Researcher: The target is the outer membrane protein assembly factor BamE from Burkholderiales: MKGFPGWMFAGVALLLSGCAAMRVYSAPPQPGESETQVIERLGEPTHRYGEGNNHLLEYMTGPWGQATFMARIGSDGRLVSYEQVLDTAHFAKIVPDKFTKDDVLRTIGAPSDTSYFPRMQREVWSYPYREANTWDSVMHVYFDDGGIVRSLQNGPDRRRTPGLGMPGSGL

The starting design is an 83-residue minibinder: MVDKILNLYLDLNAIYQRLKYIKEELGEDDEELKEKLYNQFMSILKIAKENGYEEDLLDFVEKKFKEDPEIYKKLIKKIKESQ

A model of the two together, with the target as the first chain:
Amino acid sequence: MKGFPGWMFAGVALLLSGCAAMRVYSAPPQPGESETQVIERLGEPTHRYGEGNNHLLEYMTGPWGQATFMARIGSDGRLVSYEQVLDTAHFAKIVPDKFTKDDVLRTIGAPSDTSYFPRMQREVWSYPYREANTWDSVMHVYFDDGGIVRSLQNGPDRRRTPGLGMPGSGL
Amino acid sequence: MVDKILNLYLDLNAIYQRLKYIKEELGEDDEELKEKLYNQFMSILKIAKENGYEEDLLDFVEKKFKEDPEIYKKLIKKIKESQ
Repeated sequence: MKGFPGWMFAGVALLLSGCAAMRVYSAPPQPGESETQVIERLGEPTHRYGEGNNHLLEYMTGPWGQATFMARIGSDGRLVSYEQVLDTAHFAKIVPDKFTKDDVLRTIGAPSDTSYFPRMQREVWSYPYREANTWDSVMHVYFDDGGIVRSLQNGPDRRRTPGLGMPGSGL
Repeated sequence: MVDKILNLYLDLNAIYQRLKYIKEELGEDDEELKEKLYNQFMSILKIAKENGYEEDLLDFVEKKFKEDPEIYKKLIKKIKESQ
């Protein structure tokens, strides 16, 4: 692409806002690239986390996206790994009664929604994802008032299947 | 873990997300769909009332739905009209 950087960037900026999610899939950074190269390729991370001598760059794929990519940057400032973290294998790493909110953030990133269910006294983090490349699902992570994971619940994405989550005929 | 009140919370939250993002999902506001979602919300509150959870769900609505004042105002109006 050449020519017109000024007005082209204005139009491209609108497309890049819609295309940012495509970069995390189509332009994966390679191990050994510098953090600067990763950010030039993918843009600014959605969130950043510390992890001992490493740190993590989180790339969410939208406000209710079904994928999140995590770039682990080593102590030498170079990419160690680049993984999709919204899947069964990563959810299985979360240990109830032990994981804190920070542990969850480092494992599967920020939730698409946070809510508080008062009668249960639980804060709920909700993660939409594509389960087994087949179903539109949401993983819910439940925290007590001390910020400790007490349970996880997998279920259908109720925004896409309104009849499945309604209390009613099966009650 | 299946708890009736848990499912009511999840359903209300899904209705809220649908109402909040309806224009983004459909490309335009759809007043007929919004009205159906408000009626579904009222049906959930009726179930909550019948099961003794109305206060718990209204507390959730106040804390969550106030994030969008237009949605909250419309729902409060609907609740008052049903009394």

Where do they meet?

Modeller: The binder's first helix lies across target strands carrying Asp113, Ser115, Phe117, His140 and Tyr142, and reaches a loop bearing Arg158 and Arg159. Its third helix meets the target's stretch from Asp113 to Arg119. Every structure and every effect on binding described here comes from computation, with nothing measured.

Researcher: The starting design is our baseline. How does binder Leu10 to Thr, together with Ile44 to Lys, affect binding?

Modeller: Predicted binding suffers badly, and the candidate has no reliable pose. Leu10, in the first helix, packs against the target's Phe117, His140 and Arg158, and a small, polar threonine probably fills that space poorly. Ile44 has no steady target contact, but lysine there could disturb the binder's second helix, so either mutation may be responsible.

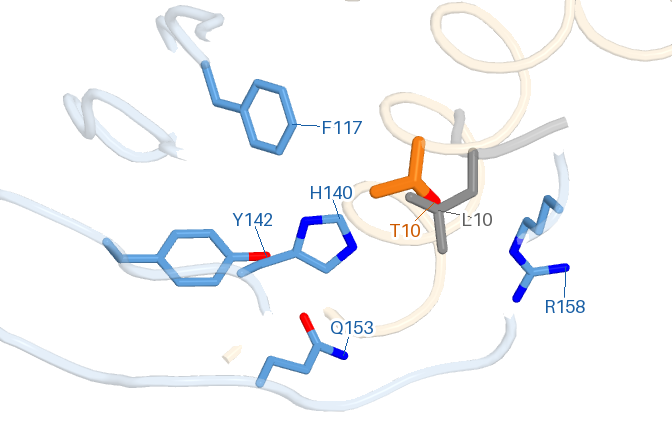
Leu10 to Thr near target Phe117, His140 and Arg158, with the old side chain gray, the new one orange and target residues blue. These views use one predicted model apiece and draw its polar contacts as dashes; only those that persist from model to model count as bonds in the text.

Researcher: Does Asn13 to Asp make a better binder than the baseline?

Modeller: No, it is predicted to be poorer, with no dependable pose. Asn13, in the first helix, hydrogen-bonds to the target's Asp113 and Ser115. Aspartate gives up the amide donor and would bring a negative charge near Asp113, which may be unfavourable in this design.

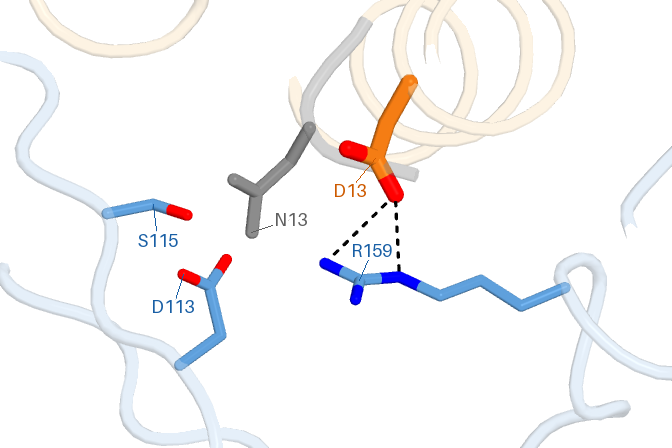
Asn13 to Asp beside target Asp113, Ser115 and Arg159.

Researcher: Is Ala14 to Phe an upgrade or a downgrade?

Modeller: A large predicted downgrade. Ala14 sits on the first helix against the target's Arg158. The variant cannot be placed with confidence, and I infer that a space suited to a methyl group has no room for a ring.

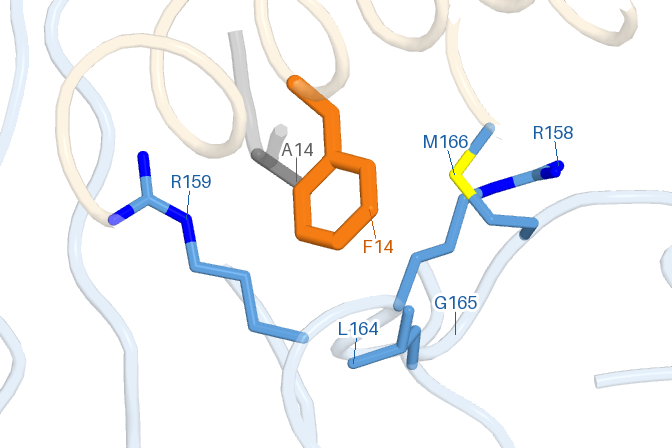
Ala14 to Phe by target Arg158, Arg159 and Leu164.

Researcher: What is the effect of Val2 to Phe?

Modeller: Predicted binding improves, and this candidate becomes the baseline. Position 2 is at the start of the first helix, and neither side chain touches the target steadily here, so the contacts leave the gain unexplained.

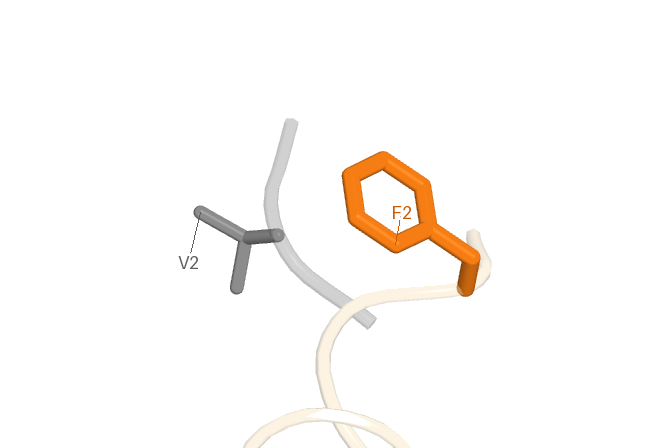
Val2 to Phe, with the old binder laid onto the new pose and no target residue near enough to draw.

Researcher: With Phe2 in place, does Lys63 to Tyr give a better binder?

Modeller: No, a poorer one is predicted. Lys63, in the third helix, has no steady target contact, whereas tyrosine hydrogen-bonds to the target's Thr114 and packs against Ser115 and Tyr116. But the pose shifts. Binder Phe2 and Ile5 gain contact with target Met120, while Ile5 leaves Arg119, Tyr9 leaves Pro118, and Asn7 loses its hydrogen bond to Arg158. The new contacts apparently fail to repay those losses.

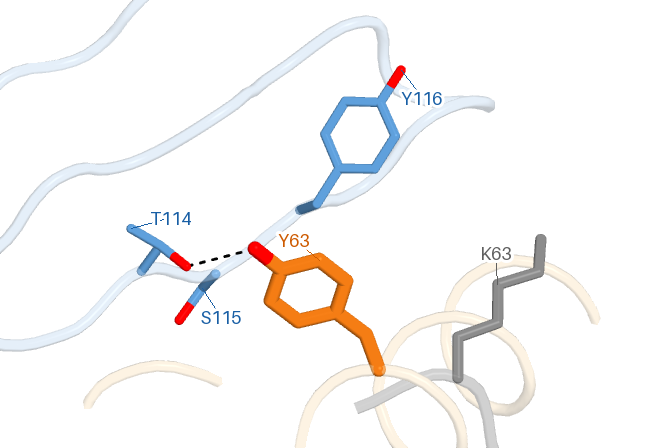
Lys63 to Tyr alongside target Thr114, Ser115 and Tyr116.

Researcher: Is Gln17 to Glu with Glu25 to Asp an upgrade or a downgrade?

Modeller: A steep downgrade in the prediction, leaving no trustworthy pose. Both are first-helix positions. In the baseline, Gln17 hydrogen-bonds to the target's Asp113 and rests against Arg159, while Glu25 packs against and hydrogen-bonds to target Trp64. Glutamate at 17 might be repelled by Asp113, and the shorter aspartate at 25 might not reach Trp64. Their effects cannot be separated.

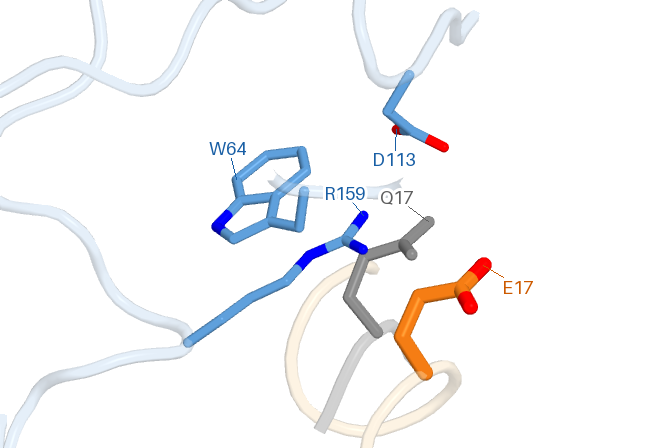
Gln17 to Glu with target Trp64, Asp113 and Arg159.

Researcher: What do Leu10 to Ile and Arg18 to Gln do together?

Modeller: Modelled binding suffers severely, and the pose is uncertain. Isoleucine keeps leucine's size but branches nearer the backbone, which may spoil the fit against target Phe117, His140 and Arg158. Further along the helix, Arg18 lies against target Arg159 and Leu164, and glutamine offers less reach. Either change could account for the loss.

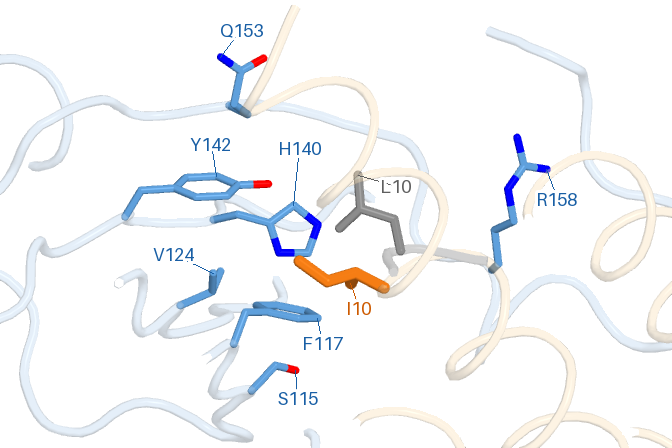
Leu10 to Ile among target Phe117, His140, Tyr142 and Arg158.

Researcher: Does Leu6 to Phe plus Tyr9 to Leu beat the baseline?

Modeller: No, it is expected to bind far more poorly, and no convincing pose emerges. In the first helix, Leu6 packs against target Phe117, Met120 and Tyr142, where a ring could be crowded. Tyr9 covers target Phe117, Pro118 and Arg119 and hydrogen-bonds to the Arg119 backbone, which leucine's side chain cannot do.

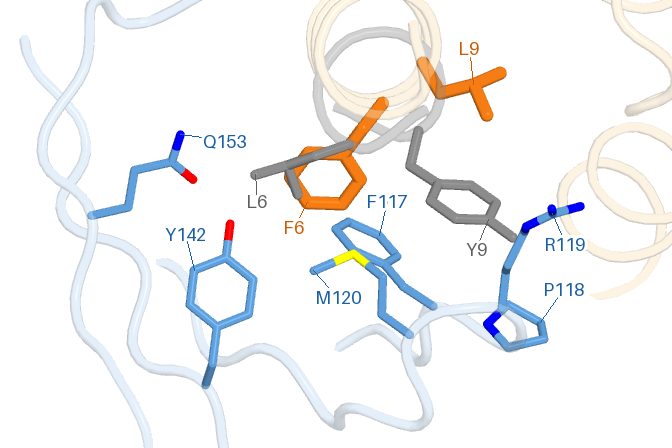
Leu6 to Phe and Tyr9 to Leu, laid onto the earlier design's pose, near target Phe117, Arg119, Met120 and Tyr142.

Researcher: And Tyr9 to Leu alone, upgrade or downgrade?

Modeller: A predicted downgrade, though milder than the pair. Leu9 keeps only the contact with target Phe117, giving up Pro118, Arg119 and the backbone hydrogen bond. The pose shifts, bringing new contacts such as binder Asn7 with target Tyr142, but Asn7 and Leu10 both lose Arg158. Tyrosine's ring and hydroxyl seem to hold the helix in position, and the comparison suggests Phe6 adds to the pair's damage.

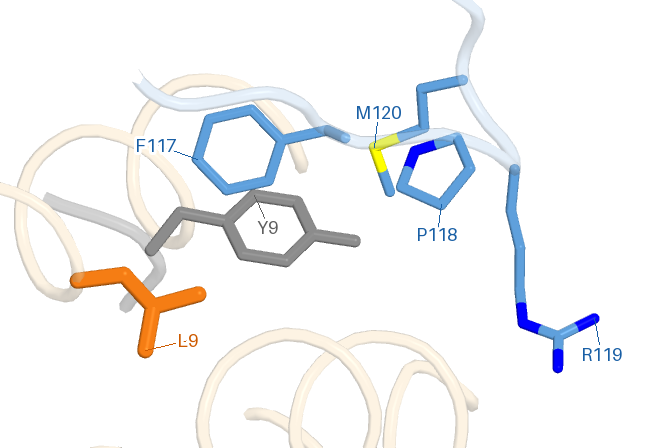
Tyr9 to Leu against target Phe117, Pro118, Arg119 and Met120.

Researcher: How does binding respond to Phe60 to Leu?

Modeller: It suffers heavily in the prediction, with no settled pose. Phe60 reaches from the third helix to the target's Phe117 and Pro118. Aromatic rings pack well against both phenylalanine and proline, and leucine probably lacks the broad, flat face needed here.

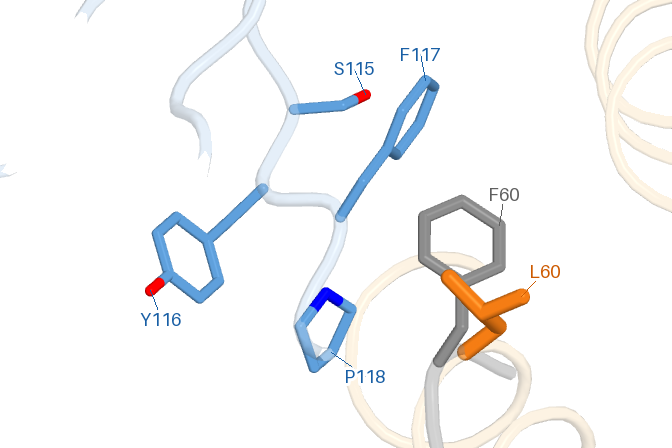
Phe60 to Leu, laid onto the earlier design's pose, by target Tyr116, Phe117 and Pro118.

Researcher: Is the candidate with Tyr21 to Asp and Phe60 to Met a better binder?

Modeller: No, it is predicted to be much poorer and cannot be reliably positioned. Tyr21, late in the first helix, packs against target Trp64 and Met166, nonpolar partners ill suited to aspartate. Methionine at 60, like leucine, removes the ring facing Phe117 and Pro118. That fits a preference for an aromatic residue, although this pair isolates neither mutation.

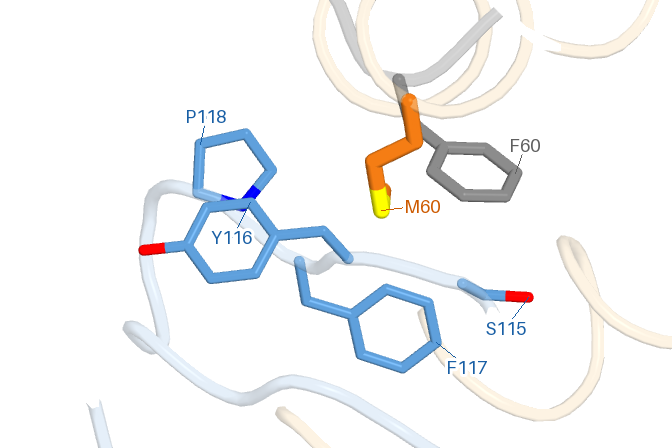
Phe60 to Met near target Tyr116, Phe117 and Pro118.

Researcher: Is Arg18 to Leu an upgrade or a downgrade?

Modeller: A predicted upgrade, so Leu18 joins Phe2 in the baseline. Arg18 packs against target Arg159 and Leu164; leucine keeps Arg159 and trades Leu164 for Trp64, while binder Glu25 stops packing against Trp64. The gain plausibly comes from placing a nonpolar side chain against tryptophan and removing a positive charge beside Arg159.

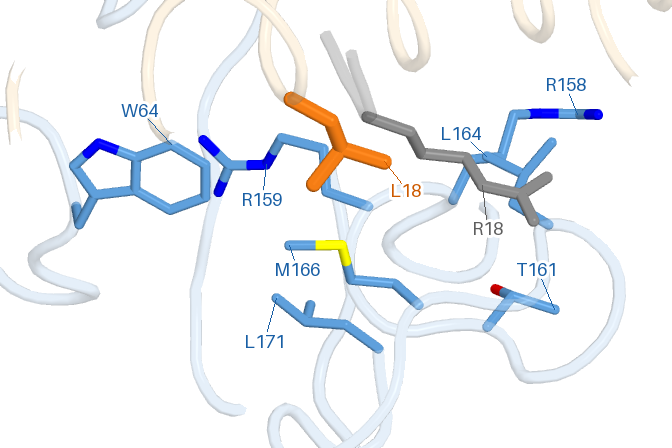
Arg18 to Leu among target Trp64, Arg159, Leu164 and Met166.

Researcher: What effect does Leu10 to Phe have?

Modeller: Computed binding suffers greatly. Phenylalanine touches the same target residues, Phe117, His140 and Arg158, and binder Asp59 gains contact with Pro118. However, binder Tyr9 stops packing against Arg119, and Asn13 loses its hydrogen bond to Ser115. The larger ring probably pushes its neighbours away from their partners.

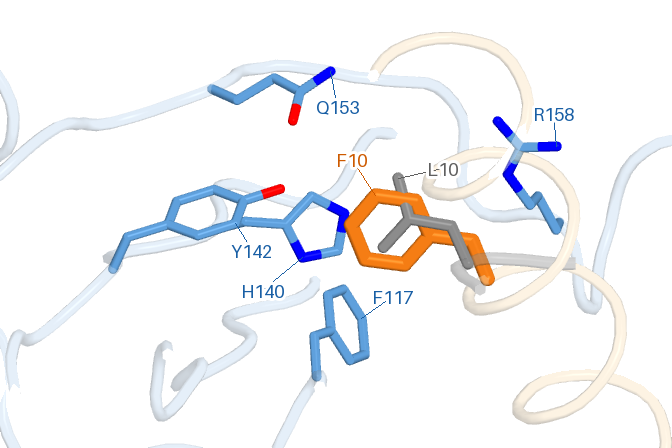
Leu10 to Phe facing target Phe117, His140 and Arg158.

Researcher: Does Leu6 to Lys with Lys63 to Arg make a better binder?

Modeller: No, it is predicted to be on par, and the baseline stays. Leu6 now contacts target Phe117 and Tyr142, whereas lysine leaves Phe117 and lies along Met120, Tyr142 and Gln153. Arg63 reaches target Tyr116 and Pro118, where Lys63 has no steady contact. Both mutations may be neutral, or they may offset each other.

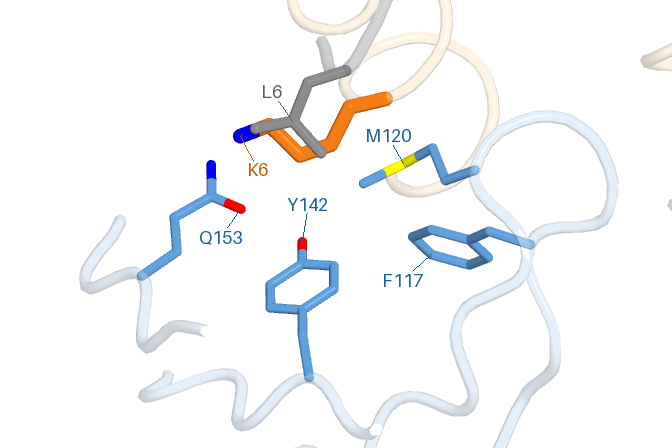
Leu6 to Lys near target Phe117, Met120, Tyr142 and Gln153.

Researcher: Is Leu6 to Glu with Asp59 to Glu an upgrade or a downgrade?

Modeller: An upgrade in the prediction, and both mutations enter the baseline. Glu6 gives up target Phe117 but packs against Met120 and Tyr142 and hydrogen-bonds to Tyr142. In the third helix, Asp59 only grazes target Pro118, while the longer glutamate rests against it. The hydrogen bond and the extra reach could each help, so neither gets sole credit.

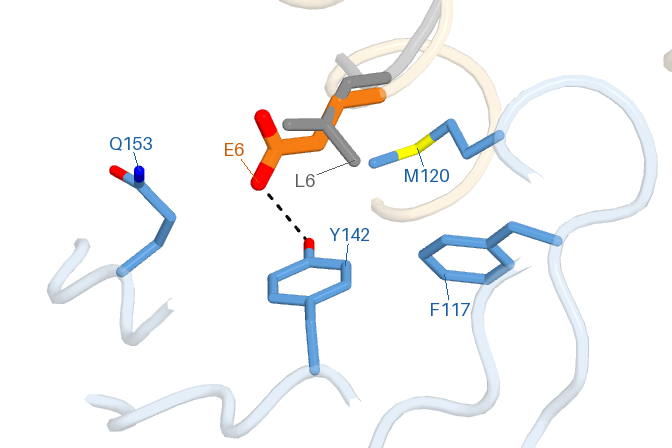
Leu6 to Glu beside target Phe117, Met120, Tyr142 and Gln153.

Researcher: On that baseline, what is the effect of Asn13 to Asp with Glu28 to Asp?

Modeller: Predicted binding is essentially unaltered, so neither mutation is kept. The pose shifts, and Asp13 retains the hydrogen bond to target Ser115 but loses the one to Asp113, whose like charge is now close. Position 28, in a binder loop, has no steady target contact either way. Since Asp13 alone is unfavourable in the starting design, its cost may depend on the surrounding sequence; the contacts do not show why.

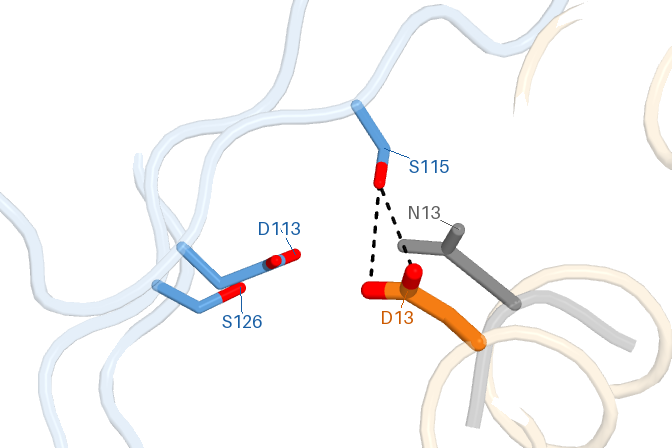
Asn13 to Asp with target Asp113, Ser115 and Ser126.

Researcher: Which design is best overall?

Modeller: The one carrying Val2 to Phe, Leu6 to Glu, Arg18 to Leu and Asp59 to Glu. It is predicted to bind far better than the start, with a confidently modelled interface in which Phe2 now touches target Met120. Its sequence is: MFDKIENLYLDLNAIYQLLKYIKEELGEDDEELKEKLYNQFMSILKIAKENGYEEDLLEFVEKKFKEDPEIYKKLIKKIKESQ

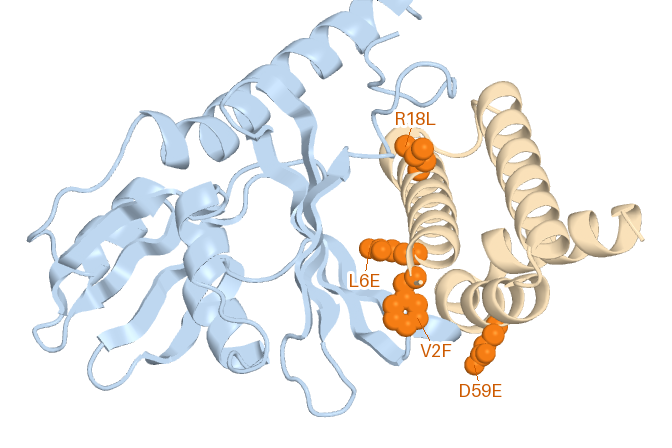
The final complex, with the target pale blue, the binder pale orange and side chains that differ from the start as orange spheres.

Researcher: What does this target want from a binder?

Modeller: The predictions favor a closely fitted core around target Phe117, with binder tyrosine at 9 for packing and the backbone hydrogen bond, leucine at 10 and phenylalanine at 60. Against the target's Arg158 and Arg159 loop, they favor small alanine at 14 and nonpolar leucine at 18, which also reaches Trp64.

Near target Asp113, the best design keeps neutral amides at 13 and 17, plus a salt bridge from Lys64. Binder Asp11 and Asp56 pair with target Arg158 and Arg119, though these salt bridges are untested. Phenylalanine at 2 is favored, as are glutamates at 6 and 59 taken together.

The predictions argue against extra bulk at 10 or 14, losing the ring at 9 or 60, and adding contacts that displace the first helix. Acidic residues facing Asp113 appear only in candidates predicted to be level or worse.